# Designing a nanobody against a Phaeomonas parva glutaredoxin domain-containing protein

A tyrosine projects from a strand of the target, a glutaredoxin domain-containing protein from Phaeomonas parva, and meets both CDR1 and CDR3 of the starting nanobody. Every structure and binding effect described here is computed rather than measured.

Target sequence, possibly one domain of the protein: MAEEETKVAAEAAGAAEEQAKGKCILLVSSTPHTQAHEKHTARGRAVLQARKIVYEEVDGANEENRELRNELFAISGKRGLYPQFFIAYGGHYFFAGDWEKIESLNEMVELDEATIASIKSADPDFLTLDELFGTCERAA

Starting nanobody: QVQLQESGGGLVQAGGSLRLSCAASGSVSSFYFMTWYRQAPGKQREWVATMLNSTNINYASSVEGRFTLSRDNAKNTVYLQMNSLKPEDTAVYYCNLLDSGGNYWGQGTQVTVSS

Numbering runs sequentially along each chain, without an antibody scheme. The tyrosine is target Y89, which forms a largely hydrophobic strand surface with target I87, H92 and F94. Each step makes replacements in the reference, the best binder so far.

## The strand surface and its rim

Problem: Binder T50 in CDR2 rests on target F94, and binder S100 in CDR3 on target G134. What does T50A/S100T do?

Solution: Computed binding hardly changes, and the reference stays. Both new residues keep those partners, suggesting that neither contact needs an exact fit.

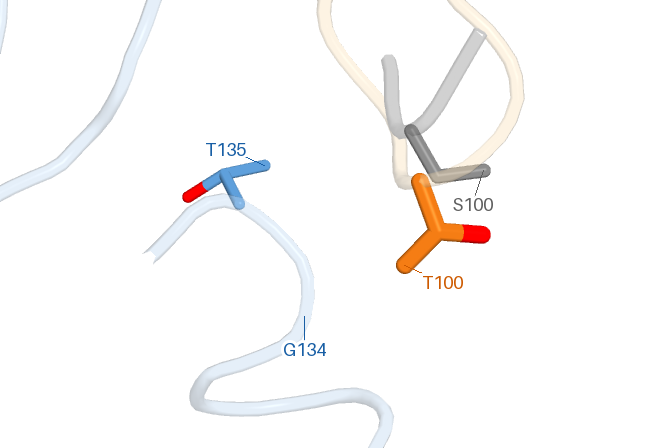
S100T near target G134 and T135, with the old side chain gray, the new one orange and target residues blue. The close-ups each come from a single predicted structure, whose polar contacts are dashed; the description keeps to bonds found in a majority of the models.

Problem: Binder F33 in CDR1 contacts target I87, Y89, F94 and T135, while binder L98 in CDR3 contacts target A20, K21, Y89 and T135. How does F33R/L98Q fare?

Solution: It is predicted to bind far more weakly and is dropped. No reliable binding arrangement emerges. Burying polar groups in place of hydrophobic ones is probably costly, though neither replacement is tested alone.

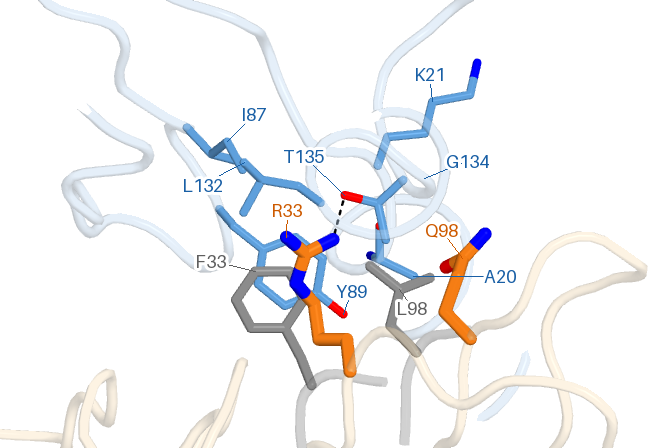
F33R/L98Q with target A20, K21, I87, Y89 and T135.

Problem: Binder F31 in CDR1 lies against target L127, E131, L132 and T135. What follows from F31Y?

Solution: Predicted binding is about level, so F31 stays. The tyrosine only grazes target L127, and binder L52 leaves target F94. The contacts do not explain why this costs so little.

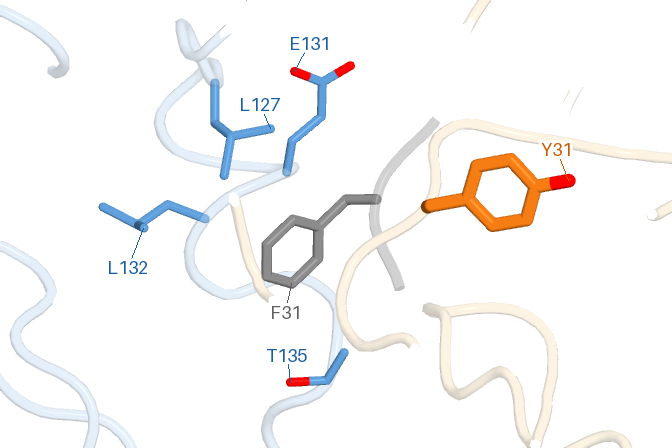
F31Y beside target L127, E131, L132 and T135.

Problem: What if F31M puts a flexible chain on that same patch?

Solution: The design performs similarly in silico and is not kept. The binder repositions and methionine finds no lasting partner, suggesting that the ring's contacts contribute little.

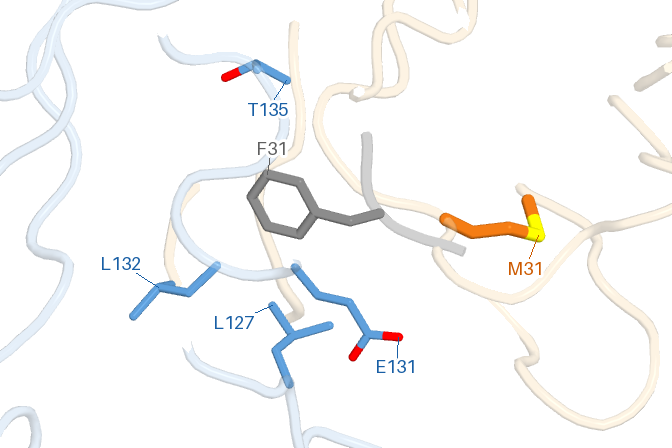
F31M beside target L127, E131, L132 and T135.

Problem: Binder T35 in CDR1 brushes target Y89, and binder L52 in CDR2 touches target F94. What does T35I/L52Y do?

Solution: It is computed to be neutral, leaving the reference unchanged. Isoleucine settles against target Y89, and tyrosine reaches target I87, F94 and L132. Extra contact alone is apparently insufficient.

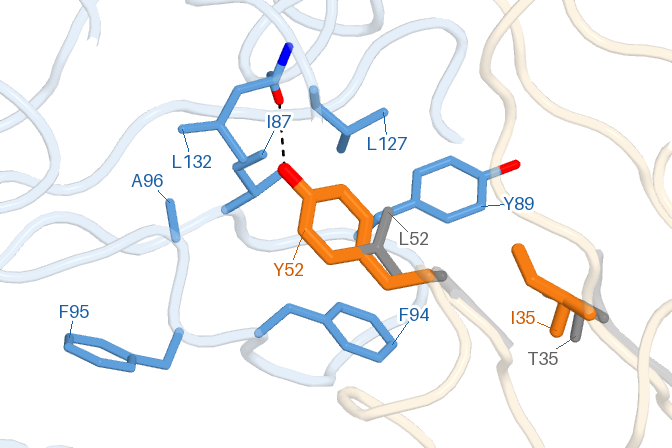
T35I/L52Y with target I87, Y89, F94 and L132.

Problem: With binder F31 on the patch around target L127 and binder L52 on target F94, how does F31Y/L52R fare?

Solution: Computed binding holds about steady, and neither replacement is kept. The binder shifts, with tyrosine on target L127. Arginine hydrogen-bonds to the target F95 backbone but approaches the positive target K101, so the effects may cancel.

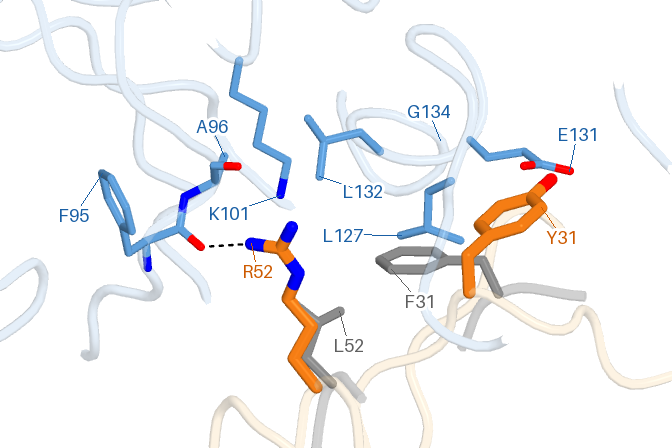
F31Y/L52R with target F95, K101, L127 and E131.

## CDR3, CDR1 and the target backbone

Problem: Binder N103 in CDR3 touches target A20 and hydrogen-bonds to its backbone and to target Y89. What does N103H do?

Solution: It is predicted to boost binding and becomes the reference. Histidine lies against target Q19 and Y89, and binder T50 also reaches that tyrosine. A ring may suit this aromatic neighbor better than the amide does.

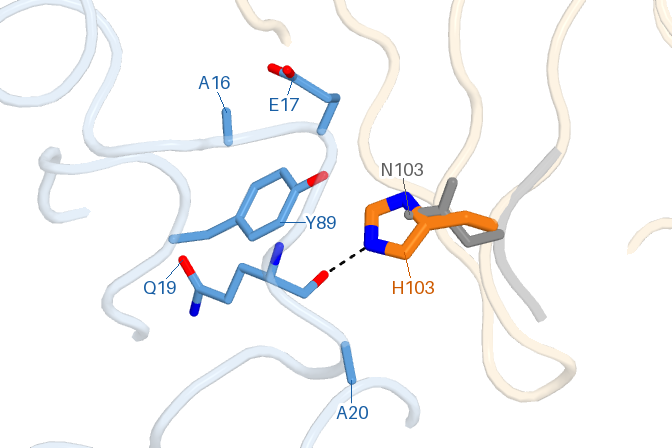
N103H near target Q19, A20 and Y89, with the old binder laid onto the new pose.

Problem: Binder F31 now contacts target L127, E131 and T135, and binder L98 contacts target Y89 and T135. What follows from F31N/L98Y?

Solution: Computed binding goes up sharply, and both replacements carry forward. Asparagine touches target L127 and hydrogen-bonds to the backbone of target E131 and L132. Tyrosine contacts target K21, Y89 and T135 and bonds to the backbone of target G22 and T135. Binder S30 also settles against target E131. Satisfying exposed backbone groups probably helps, but this step cannot divide the credit.

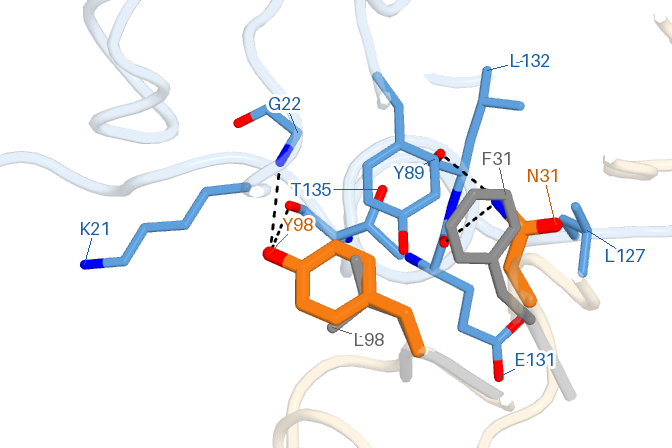
F31N/L98Y with target G22, Y89, E131, L132 and T135, the old binder overlaid on the new pose.

Problem: Binder Y98 bridges target G22 and T135 while touching target K21 and Y89. What does Y98P do?

Solution: It is computed to be strongly unfavorable and is rejected. Proline retains only target Y89, and the binder moves, costing its S30 and N31 contacts despite new ones nearby. Proline likely cannot span the gap and may distort CDR3.

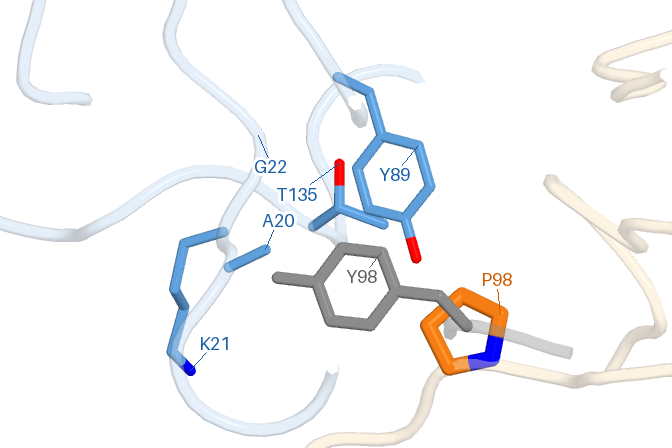
Y98P with target K21, G22, Y89 and T135.

## CDR2 along the strand

Problem: Binder N56 touches target F94 and hydrogen-bonds to the target F95 backbone. How does N56Y fare?

Solution: It underperforms in silico and is dropped. The ring touches both residues without the hydrogen bond, and its bulk may sit poorly against the strand.

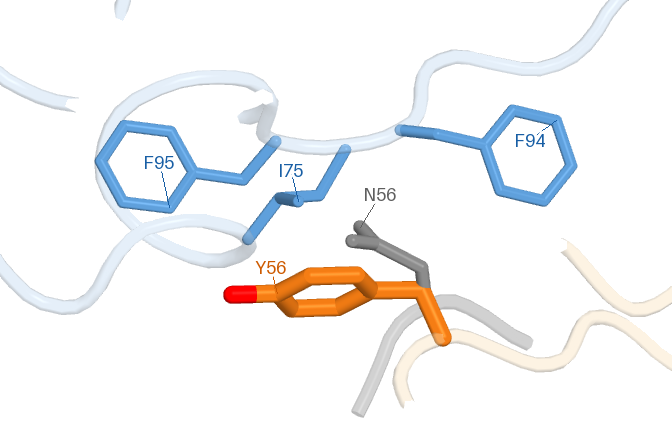
N56Y near target I75, F94 and F95.

Problem: Binder S54 has no persistent target partner. What does S54Q do?

Solution: Predicted binding is essentially unchanged, so serine stays. Glutamine finds no partner either, probably because it faces solvent.

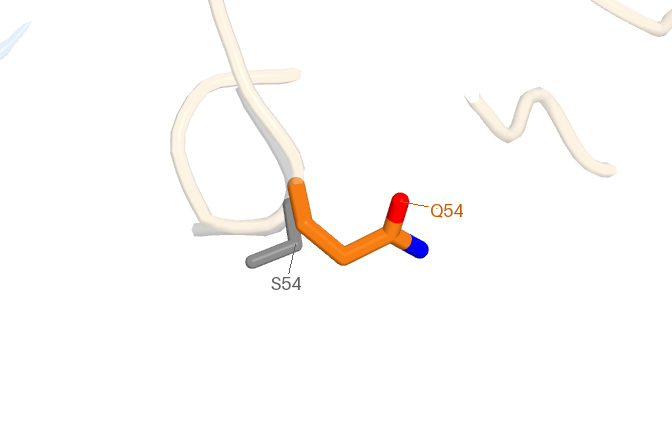
S54Q, with no target residue close enough to draw.

Problem: Binder L52 leans on target F94. What follows from L52F?

Solution: The design roughly ties in silico, and leucine remains. Phenylalanine adds contact with target I87, but as with the earlier tyrosine, greater reach seems to bring little.

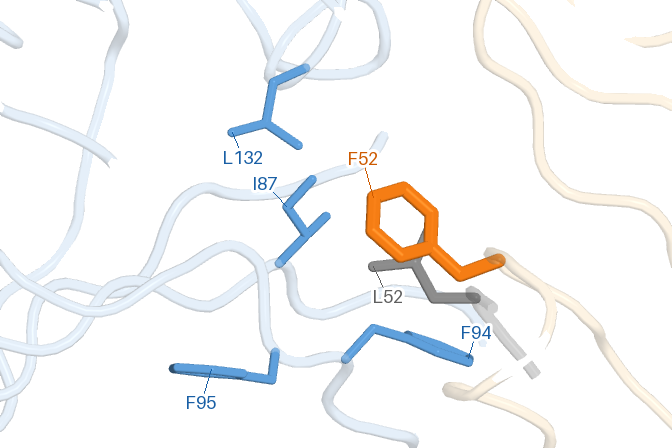
L52F near target I87, F94, F95 and L132.

## CDR3 between the target loops

Problem: Binder Y98 contacts target K21 and Y89 and bonds to target G22 and T135. What happens with Y98L, leaving binder N31 in place?

Solution: Computed binding goes down, so tyrosine stays. Leucine touches target A20, K21 and Y89 but cannot make the tyrosine's hydrogen bonds, and binder N31 loses its bond to target E131. New bonds from binder S100 and H103 apparently fail to compensate. This supports a share for the tyrosine in the earlier paired gain.

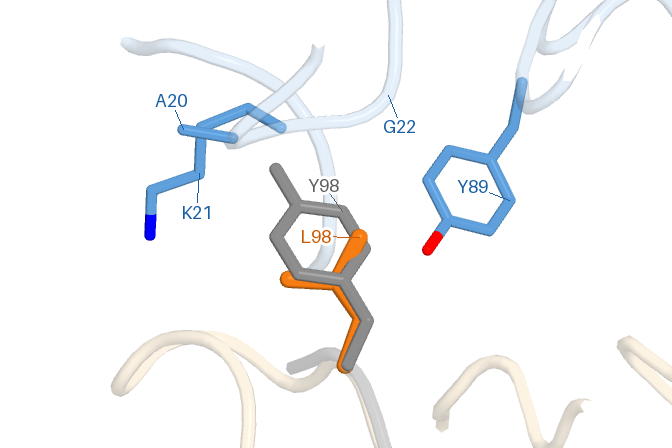
Y98L near target A20, K21, G22 and Y89, with the old binder laid onto the new pose.

## Around target F94, E131 and Y89

Problem: Binder N56 still touches target F94 and bonds to the target F95 backbone. What does N56G do?

Solution: The design is predicted to bind more tightly and becomes the reference. Glycine only skims target F94, and binder T50 loses contact with that ring. The contacts do not explain the gain, which may reflect less crowding or a freer loop backbone.

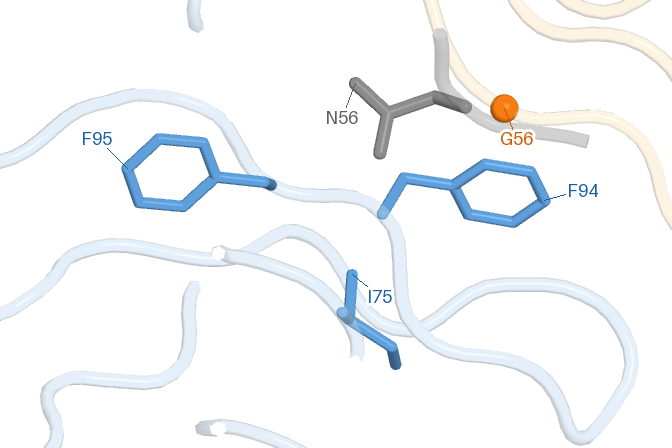
N56G near target I75, F94 and F95.

Problem: Binder S30 in CDR1 rests against target E131, and binder G56 skims target F94. How does S30F/G56N fare?

Solution: The pair is predicted to diminish binding and is discarded. Phenylalanine keeps the target E131 contact, and asparagine regains its bond to target F95. Undoing the glycine replacement could account for the loss, leaving the effect of S30F uncertain.

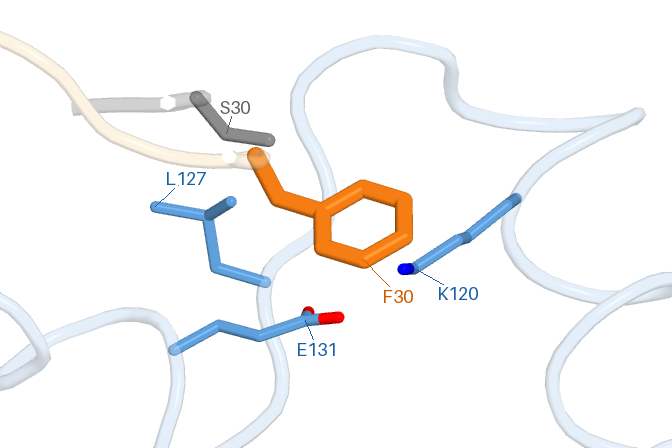
S30F near target K120, L127 and E131.

Problem: Given the light contact between binder G56 and target F94, what follows from G56W?

Solution: Computed binding falls steeply, and glycine stays. Tryptophan reaches target I75, F94 and F95, yet the results with glycine, asparagine and tyrosine likewise suggest that bulk here is costly.

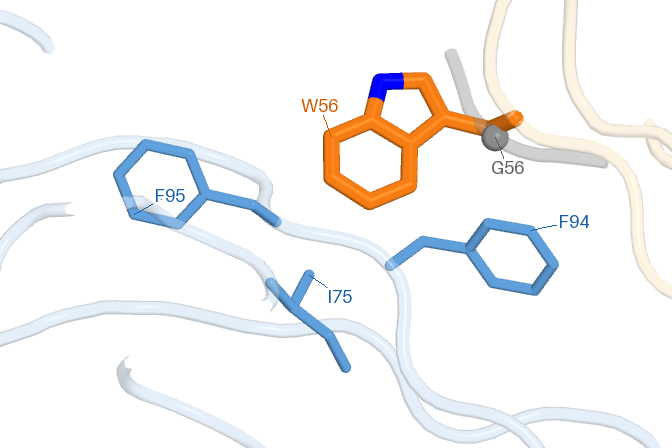
G56W near target I75, F94 and F95.

Problem: Binder T35 lightly touches target Y89, and binder D99 in CDR3 grazes target T135. What does T35I/D99L do?

Solution: It greatly underperforms in silico and is not kept. The binder cannot be placed with confidence. Because T35I is tolerated alongside L52Y, suspicion falls on D99L, perhaps through altered loop shape, but neither replacement is isolated.

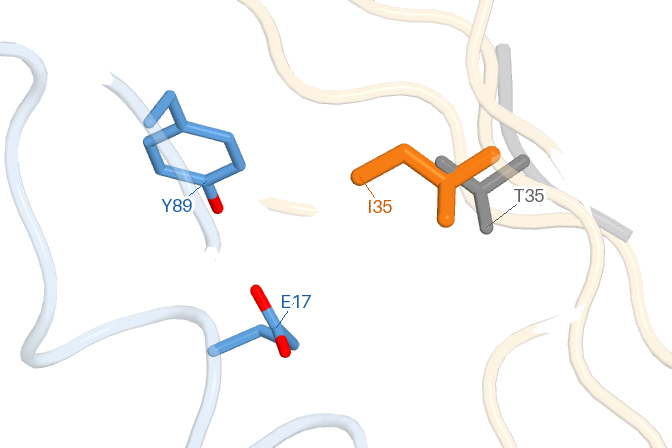
T35I near target E17 and Y89.

## What the target wants from a binder

The best design carries F31N/N56G/L98Y/N103H. It is predicted to bind far more tightly than the start, with a confidently modelled interface.

Final nanobody: QVQLQESGGGLVQAGGSLRLSCAASGSVSSNYFMTWYRQAPGKQREWVATMLNSTGINYASSVEGRFTLSRDNAKNTVYLQMNSLKPEDTAVYYCNLYDSGGHYWGQGTQVTVSS

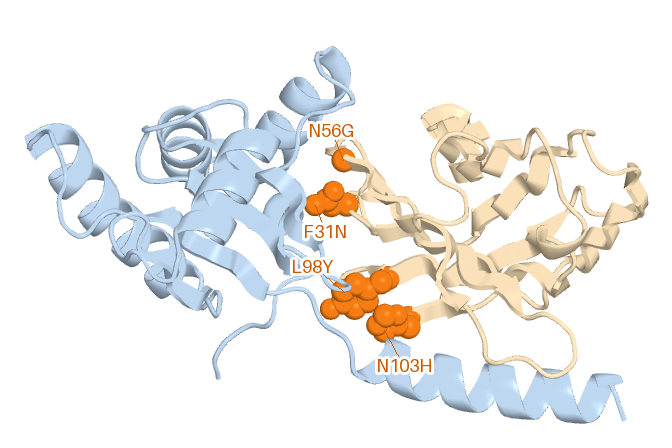
The final complex, with the target pale blue, the binder pale orange and side chains that differ from the start as orange spheres.

The predictions favor rings around target Y89, supplied by binder F33, Y98 and H103. Tyrosine suits binder position 98, apparently because it combines packing with hydrogen bonds to two target loops. Binder N31 also bonds to target backbone, although its separate contribution is untested. Along target F94, the predictions favor glycine at binder position 56 and tolerate several side chains at 52, while framework residues Y37 and W47 meet target E17 and H92.

They disfavor large rings at binder position 56, proline or leucine in place of binder Y98, and the pairs F33R/L98Q and T35I/D99L. Added contact alone is a poor guide to predicted binding on this surface.